Design review of a minibinder against a bacterial Rieske domain-containing protein

The starting design is an 87-residue helical minibinder set against a bacterial Rieske domain-containing protein. All structures and effects on binding described here are computed by a predictive model, with none measured at the bench.

Target sequence: MTRHVVATVDQIPPGQRLLVTLAGREIGIFNIAGEYFAVGNRCPHNGASLCKGRVVGLVEASEPGSYQFSRRGEFVRCPWHGWEFDLRTGKSRCEPDRTKVRSYDLKVEPGGALTDDTLRAETFSVSVEQQYVVVEI

Starting binder sequence: GKEEELKEAIQIAVYKYIYEFGDEEGLSDEELEELKNNKKIMKELVKMGKEIYYKKKEDLKGYSLQMLVHFIYKGIEREYYEYFENQ

The two are predicted to dock like this:
């Protein structure tokens, strides 16, 4: 497992995303209200780029006749056929046990906590006080 | 039964469209509530959902609740835009 420093937290503001390639894999990094999640970018249905999709929420029945909207921005909708994937887990809305994208371990770490032994930060200088998005593959 | 599941799928798809429309348009909570309480709009959306389902009923056999919601929502999204733009 290799740890990749992919961005500062400021480079992915709330509600935004970043598409990166790490170890030959396309990974979408999404900021959901200050929490970061990393999922495989390719829709398993047809190979569309999920990072080109719209982020949406969830509508559920709390009881018959009562419907509520929640988890705004926590699902990404595939731009081709509209399959929605939970950004926290990678699971599809329609077939959560069968159809999913890979979910990658991600941490937000201050620059002073990063070690160089297992770290890849090839494209920028690391500042001790800055907060970084770190993805493990 | 089947009729209750269909009713639920249609309702979820209609509310999904309404909430996503409100989100895209930047509606306030008050504006969204007015939209949700608009009987004419809600009845038309439910009618569209039923028509979308019944046009493809045989193709939708065996679909889970979430698959029905997905299918109906996509139909509403396509057809409702055309309907509203022409009113």
């Amino acid at each position: 497992m290799t740890r990749h420093v992919v961005a500062t937290v400021d480079q992915i503001p709330p509600g935004q995303r970043l598409l990166v390639t790490l170890a030959g894999r396309e990974i979408g990094i999404f900021n959901i209200a200050g929490e970061y999640f990393a999922v495989g970018n390719r829709c398993p249905h047809n190979g569309a780029s999920l990072c080109k999709g719209r982020v949406v929420g969830l509508v559920e029945a709390s009881e018959p006749g009562s419907y509520q909207f929640s988890r705004r921005g926590e699902f990404v909708r595939c731009p081709w056929h509209g399959w929605e994937f939970d950004l926290r887990t990678g699971k599809s809305r329609c077939e959560p046990d069968r159809t999913k994208v890979r979910s990658y371990d991600l941490k937000v770490e201050p620059g002073g906590a990063l070690t160089d032994d297992t770290l890849r930060a090839e494209t920028f200088s690391v500042s001790v006080e800055q907060q970084y998005v770190v993805v493990e593959i | 039964g089947k009729e209750e599941e269909l009713k639920e799928a249609i309702q979820i798809a209609v509310y999904k469209y309404i909430y996503e429309f409100g989100d895209e348009e930047g509606l306030s909570d008050e504006e969204l509530e007015e939209l949700k309480n608009n009987k004419k709009i809600m009845k038309e959306l439910v009618k569209m959902g039923k028509e979308i389902y019944y046009k493809k009923k045989e193709d939708l056999k065996g679909y889970s609740l979430q698959m029905l919601v997905h299918f109906i929502y996509k139909g509403i999204e396509r057809e409702y835009y055309e309907y509203f733009e022409n009113q």

The binder sits on the target through helices 1 and 4. On helix 1, Q11, I12, Y15 and Y19 cover a strand surface formed by target V59, Y67 and F69. Binder K16, E20, D23 and E24 form salt bridges with target E84, R77, R72 and R54, respectively. On helix 4, Q66, M67 and H70 meet the patch around target W83, R93 and C94, while Y73 rests against target R77. Each round is compared with the baseline, the best design up to that point.

Round 1. The change is E to W at position 24, where the binder's glutamate pairs with target R54. The calculation disfavors it. Tryptophan still lies against the arginine, but that contact probably cannot make up for the lost charge pairing.

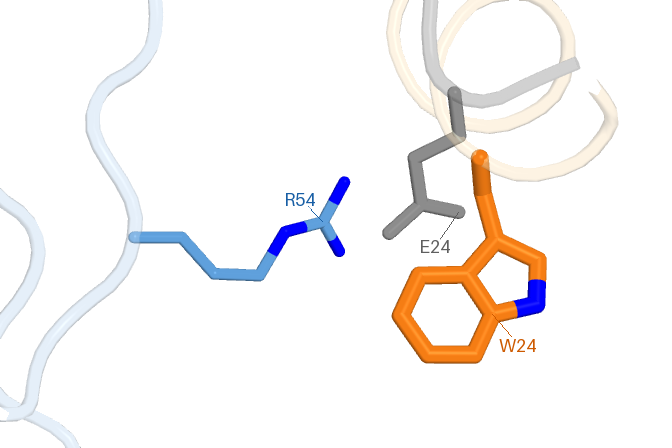
Binder change E24W beside target R54, with the old side chain gray, the new one orange and target residues blue. Here and below, any dashes link polar atoms that lie close in one sampled model; the text follows the consensus of the predictions, so the two can differ.

Round 2. Helix 1 takes K to R at position 16 and Y to F at position 19. The lysine touches target V59 and bridges to E84, while the tyrosine touches target F69. The result is a predicted loss. The pose shifts, and the arginine keeps the bridge but lies near both target R77 and R93. Repulsion may contribute, though the changes are not separated.

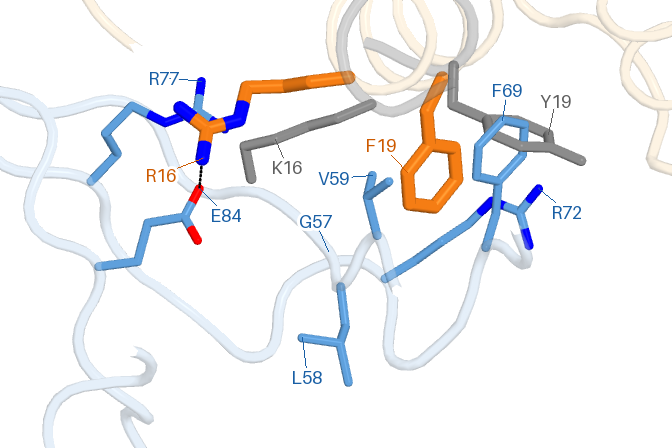
Binder changes K16R and Y19F with target V59, F69, R77 and E84.

Round 3. Helix 4 takes Q to W at position 66 and E to Y at position 77. The glutamine hydrogen-bonds to target R93, and the glutamate only grazes target R77. The pair is predicted to be harmful. Tryptophan contacts target R93 and C94 without the hydrogen bond, and tyrosine hardly reaches target R54. The large ring at 66 may be a poor fit.

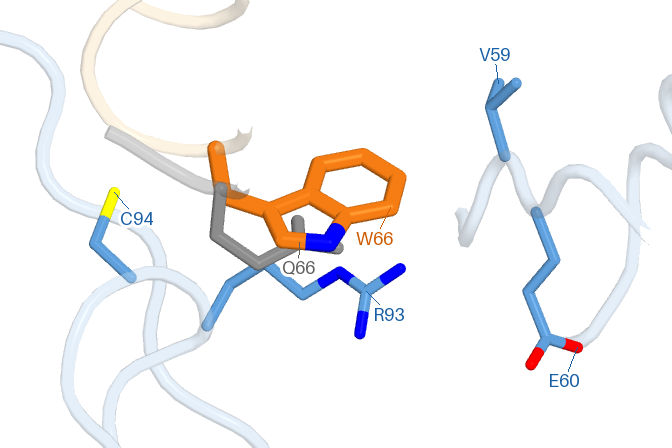
Binder change Q66W with target R93 and C94.

Round 4. The changes are D to G at position 23, which bridges to target R72, and K to R at position 74, which brushes target W80 and H81. A large loss is predicted, and the model cannot place the binder reliably. Glycine removes a charge pair and tends to loosen helices, but the arginine could share the blame.

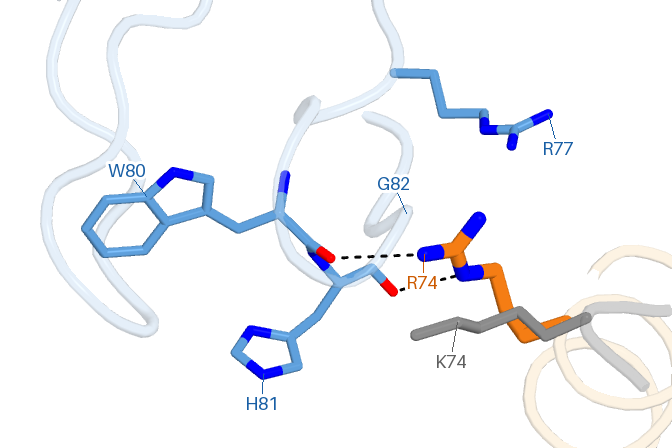
Binder change K74R near target W80, H81 and G82.

Round 5. The change is E to L at position 20, where the glutamate bridges to target R77, touches V56 and makes a backbone hydrogen bond with R54. It is disfavored by the calculation. Leucine contacts target V56 and F69 but loses the polar links, suggesting that an acid serves better beside these arginines.

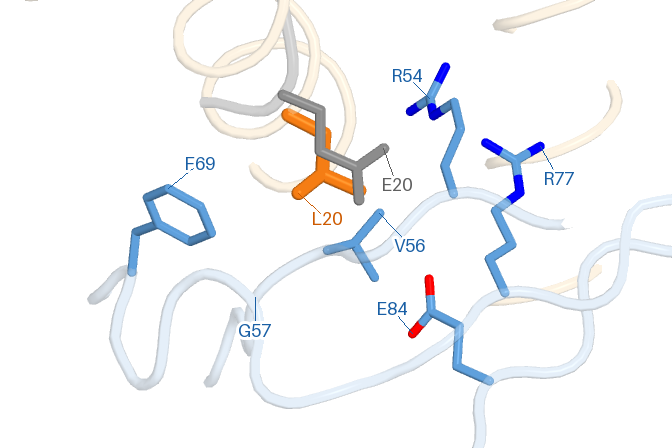
Binder change E20L among target R54, V56, F69 and R77.

Round 6. This round combines K to Y at position 16, E to D at position 24 and Q to F at position 66. The old residues make polar links to target E84, R54 and R93, respectively. The calculation strongly disfavors the set and finds no dependable binding arrangement, leaving no contacts to single out a cause.

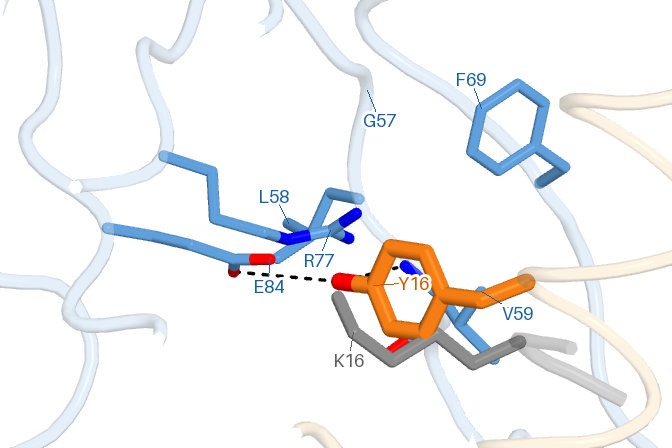
Binder change K16Y near target V59, R77 and E84.

Round 7. K to Y at position 16 now comes alone, replacing the lysine that touches target V59 and pairs with E84. The predicted loss is large, again without a trustworthy pose. This change is enough to account for round 6, probably because a rigid, uncharged ring replaces a flexible chain and its salt bridge.

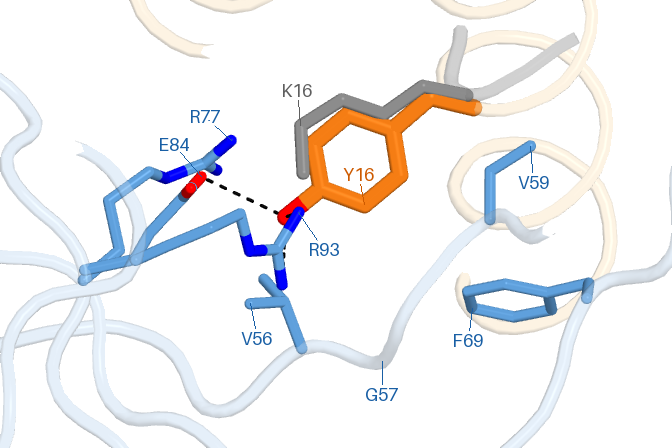
Binder change K16Y with target V59, F69, R77, E84 and R93.

Round 8. The change is I to A at position 12, whose side chain lies on target V59 and Y67. It is predicted to be very harmful. Alanine retains contact with target Y67 but cannot reach V59, so this spot appears to need substantial nonpolar bulk.

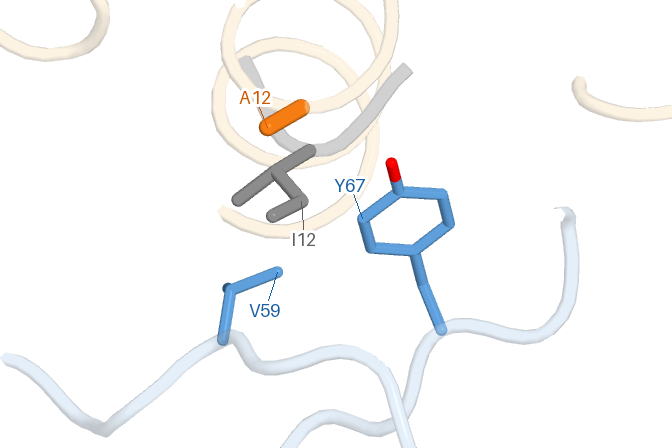
Binder change I12A over target V59 and Y67.

Round 9. The changes are I to F at position 12, over target V59 and Y67, and K to I at position 74, in faint contact with target W80 and H81. The pair brings a predicted gain and becomes the baseline. Phenylalanine spreads across target V59, E60, A61 and Y67, with a backbone hydrogen bond to Y67, while isoleucine stays marginal. Binder E8 now reaches target P64, and binder Y19 bonds to the backbone of target Y67, although the hydrogen bonds from binder E20 and Q66 disappear. Fuller coverage by the ring is the likeliest reason, but neither change is isolated.

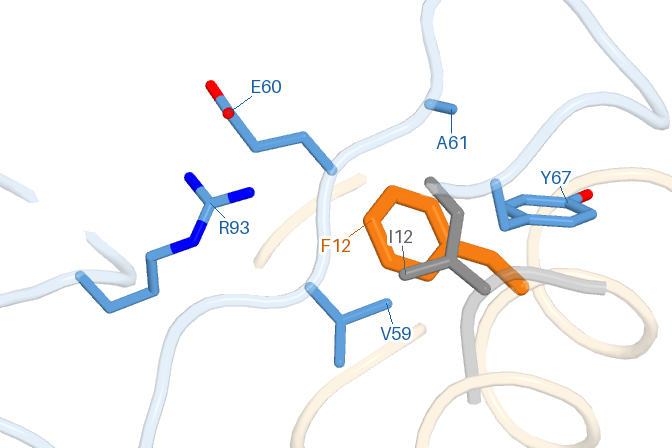
Binder change I12F with target V59, E60, A61 and Y67.

Round 10. Next come E to A at position 8 and I to V at position 74. The glutamate touches target P64 and hydrogen-bonds to Y67, while the isoleucine skims target H81 and G82. The calculation disfavors them. Valine remains peripheral and alanine gives up nearly all contact, making position 8 the more probable cause.

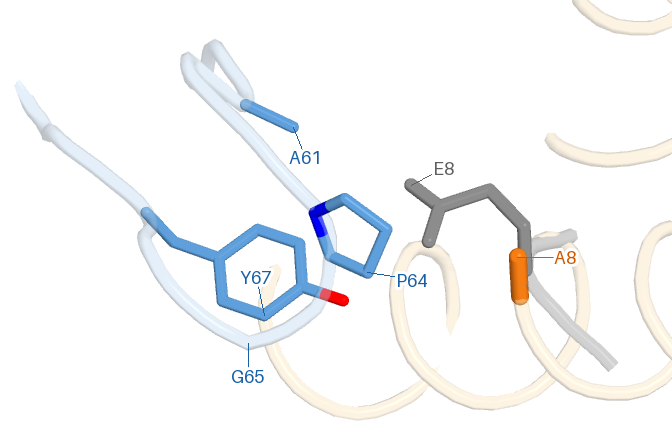
Binder change E8A near target P64 and Y67.

Round 11. The change is E to Y at position 77, whose glutamate in this baseline bridges to target R54 and R77. It is predicted to be harmless but is not kept. Tyrosine lies against target R77 and hydrogen-bonds to it, and binder E24 picks up a bridge to that arginine, which may compensate.

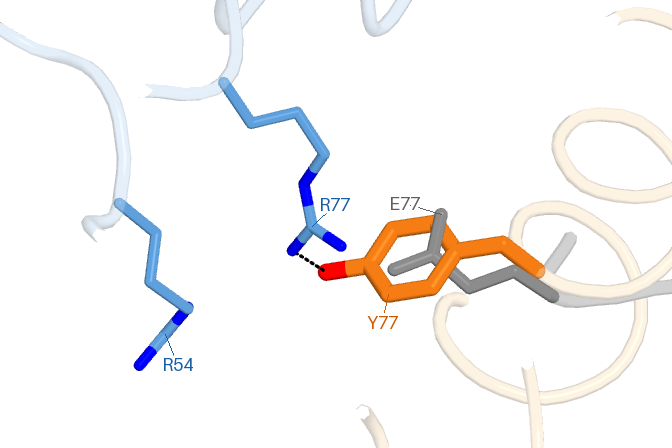
Binder change E77Y with target R54 and R77.

Round 12. The changes are Q to H at position 11, against target Y67, and Y to F at position 73, which touches and hydrogen-bonds to target R77. Predicted binding is essentially unchanged, and the baseline stays. Histidine makes little contact, while phenylalanine keeps its ring against the arginine, so the hydroxyl seems dispensable.

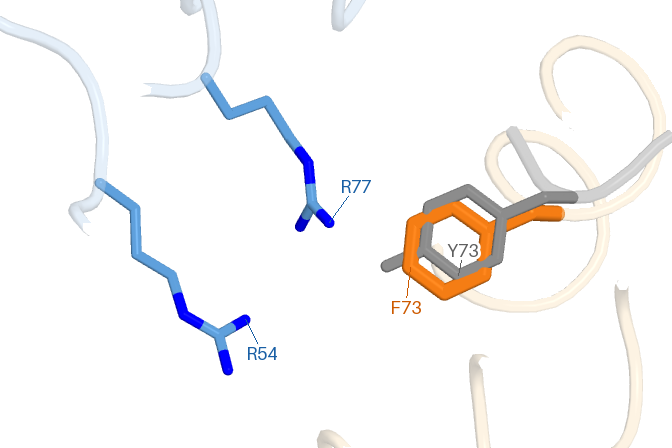
Binder change Y73F near target R54 and R77.

Round 13. K to R at position 16 is paired with E to I at position 77. The old residues bridge to target E84 and to target R54 and R77, respectively. A large predicted loss follows. Arginine keeps its bridge but again approaches target R93, isoleucine loses its predecessor's bridges, and binder E8 leaves target P64. Since position 77 tolerates tyrosine, suspicion falls on the arginine, though it is never tested alone.

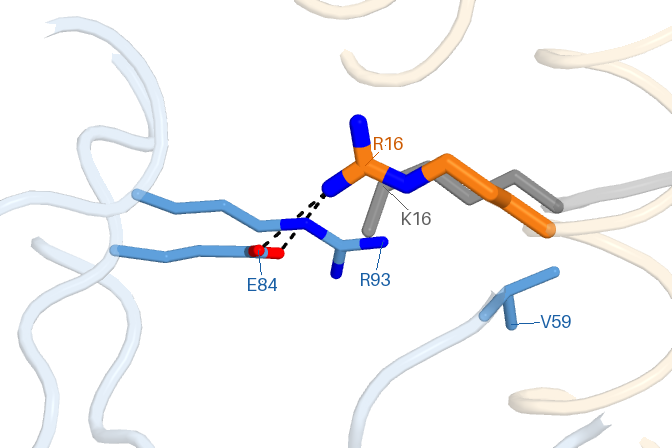
Binder change K16R with target V59, E84 and R93.

Round 14. The change is E to T at position 8, where the glutamate meets target P64 and Y67. The model predicts a loss. Threonine scarcely reaches target Y67 and, like alanine, is probably too short to cover this loop.

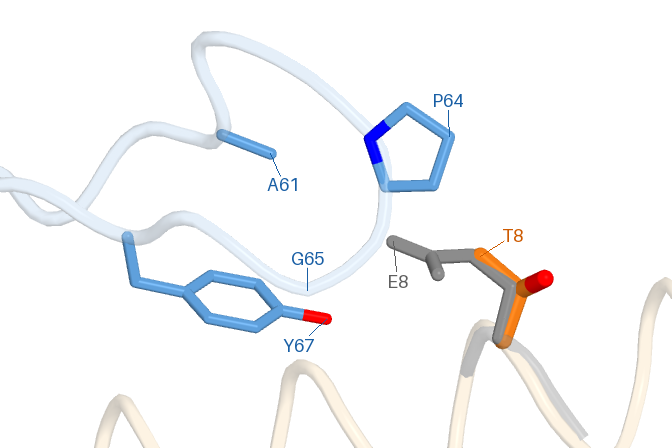
Binder change E8T near target P64 and Y67.

Round 15. The changes are E to F at position 8, Q to E at position 11 and I to M at position 74. The old residues meet target P64 and Y67, touch Y67, and skim H81 and G82, respectively. The set is favored by the calculation and becomes the baseline. Phenylalanine covers target A61, E63, P64 and Y67, glutamate hydrogen-bonds to target Y67 and the G65 backbone, and methionine settles against target G82. Each could help, and the credit cannot be divided.

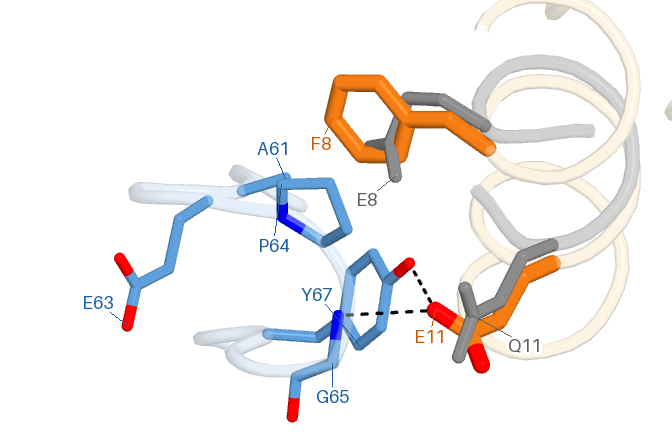
Binder changes E8F and Q11E with target A61, E63, P64, G65 and Y67.

Round 16. Helix 4 takes M to L at position 67, against target W83 and C94, and E to Q at position 77, bridged to target R54 and R77. The predicted effect is neutral, so neither is carried forward. Leucine preserves the methionine's contacts. Glutamine loses the bridges, which suggests they add little.

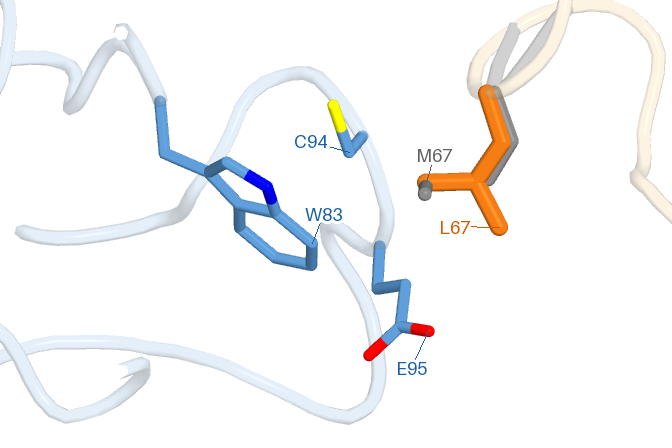
Binder change M67L with target W83, C94 and E95.

Round 17. The change is Q to L at position 66, where the glutamine now only brushes target R93 and C94. It is predicted to be helpful and joins the baseline. Leucine rests against target R93, probably covering the nonpolar stretch of its side chain without the bulk of the aromatic rings tried earlier.

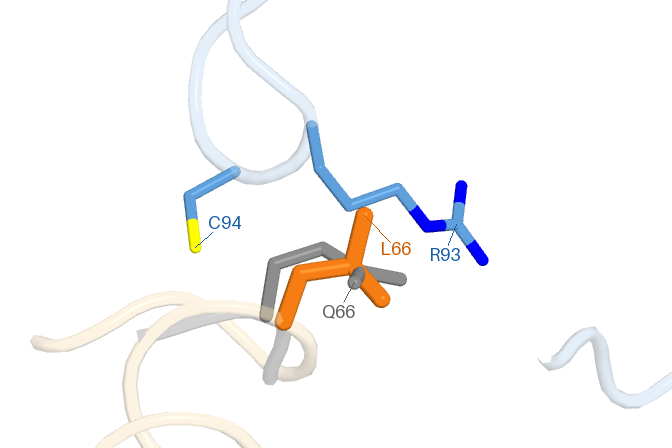
Binder change Q66L with target R93 and C94.

Round 18. Y to F at position 19 comes alone, replacing a tyrosine that touches target V59, Y67 and F69 and bonds to the Y67 backbone. The calculation sees no real difference, and the tyrosine stays. Phenylalanine loses the bond but keeps those neighbors and adds target Q68, so the ring appears to matter most. This also points toward the arginine as the problem in round 2.

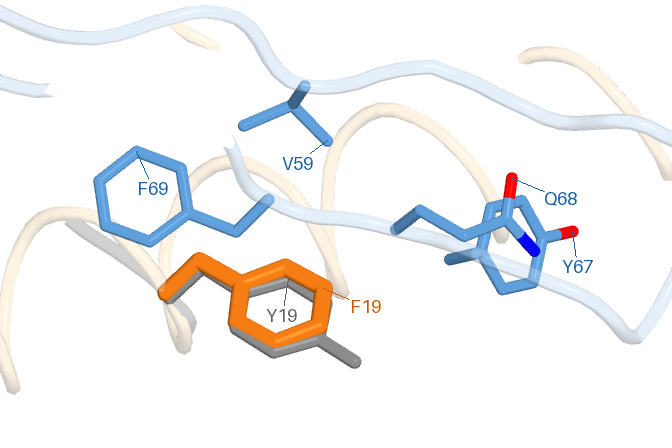
Binder change Y19F with target V59, Y67, Q68 and F69.

Round 19. The change is M to L at position 67, now touching target W83, C94 and E95. It is predicted to be harmless and is not adopted. Leucine loses contact with target E95 but holds W83 and C94, apparently the partners that count.

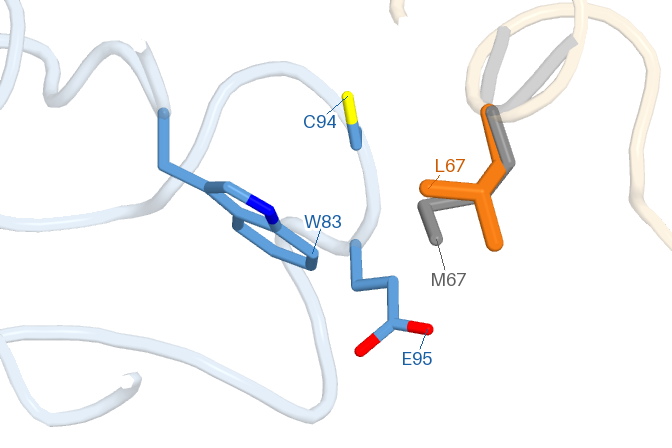
Binder change M67L beside target W83, C94 and E95.

The best design is the baseline from round 17. Relative to the start, it carries E to F at position 8, Q to E at 11, I to F at 12, Q to L at 66 and K to M at 74. Its interface is modelled with confidence, and it is predicted to bind far better than the starting design.

Final binder sequence: GKEEELKFAIEFAVYKYIYEFGDEEGLSDEELEELKNNKKIMKELVKMGKEIYYKKKEDLKGYSLLMLVHFIYMGIEREYYEYFENQ

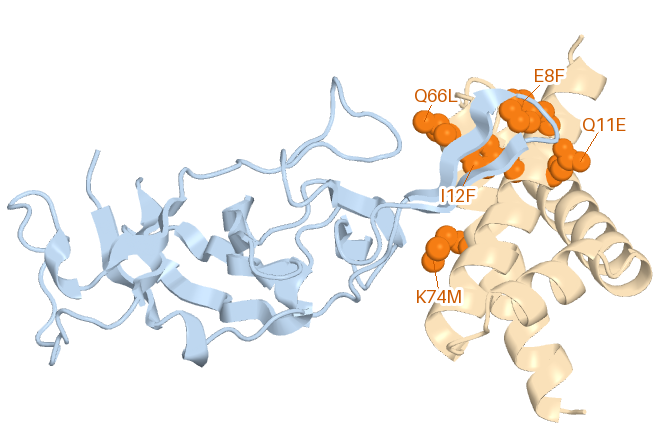
The final complex, with the target pale blue, the binder pale orange and side chains that differ from the start as orange spheres.

Against this target, the predictions favor broad nonpolar coverage from V59 through the P64 loop to Y67 and F69. Binder F8 and F12 provide it, with an aromatic ring at 19 and E11 hydrogen-bonding alongside. They also favor keeping lysine at binder 16 for target E84, and acids at 20 and 24 for target R77 and R54, with weaker evidence for D23 facing target R72.

On helix 4, the predictions favor leucine at 66 against target R93 and accept methionine or leucine at 67 and either tyrosine or phenylalanine at 73. Binder M74 contacts target G82, H70 is untested, and position 77 tolerates tyrosine or glutamine. The choices to avoid on this computed evidence are short side chains at binder 8 and 12, tyrosine at 16 and hydrophobic replacements at 20 and 24. Arginine at 16, aromatic rings at 66 and glycine at 23 also warrant caution, though each appears only in combination.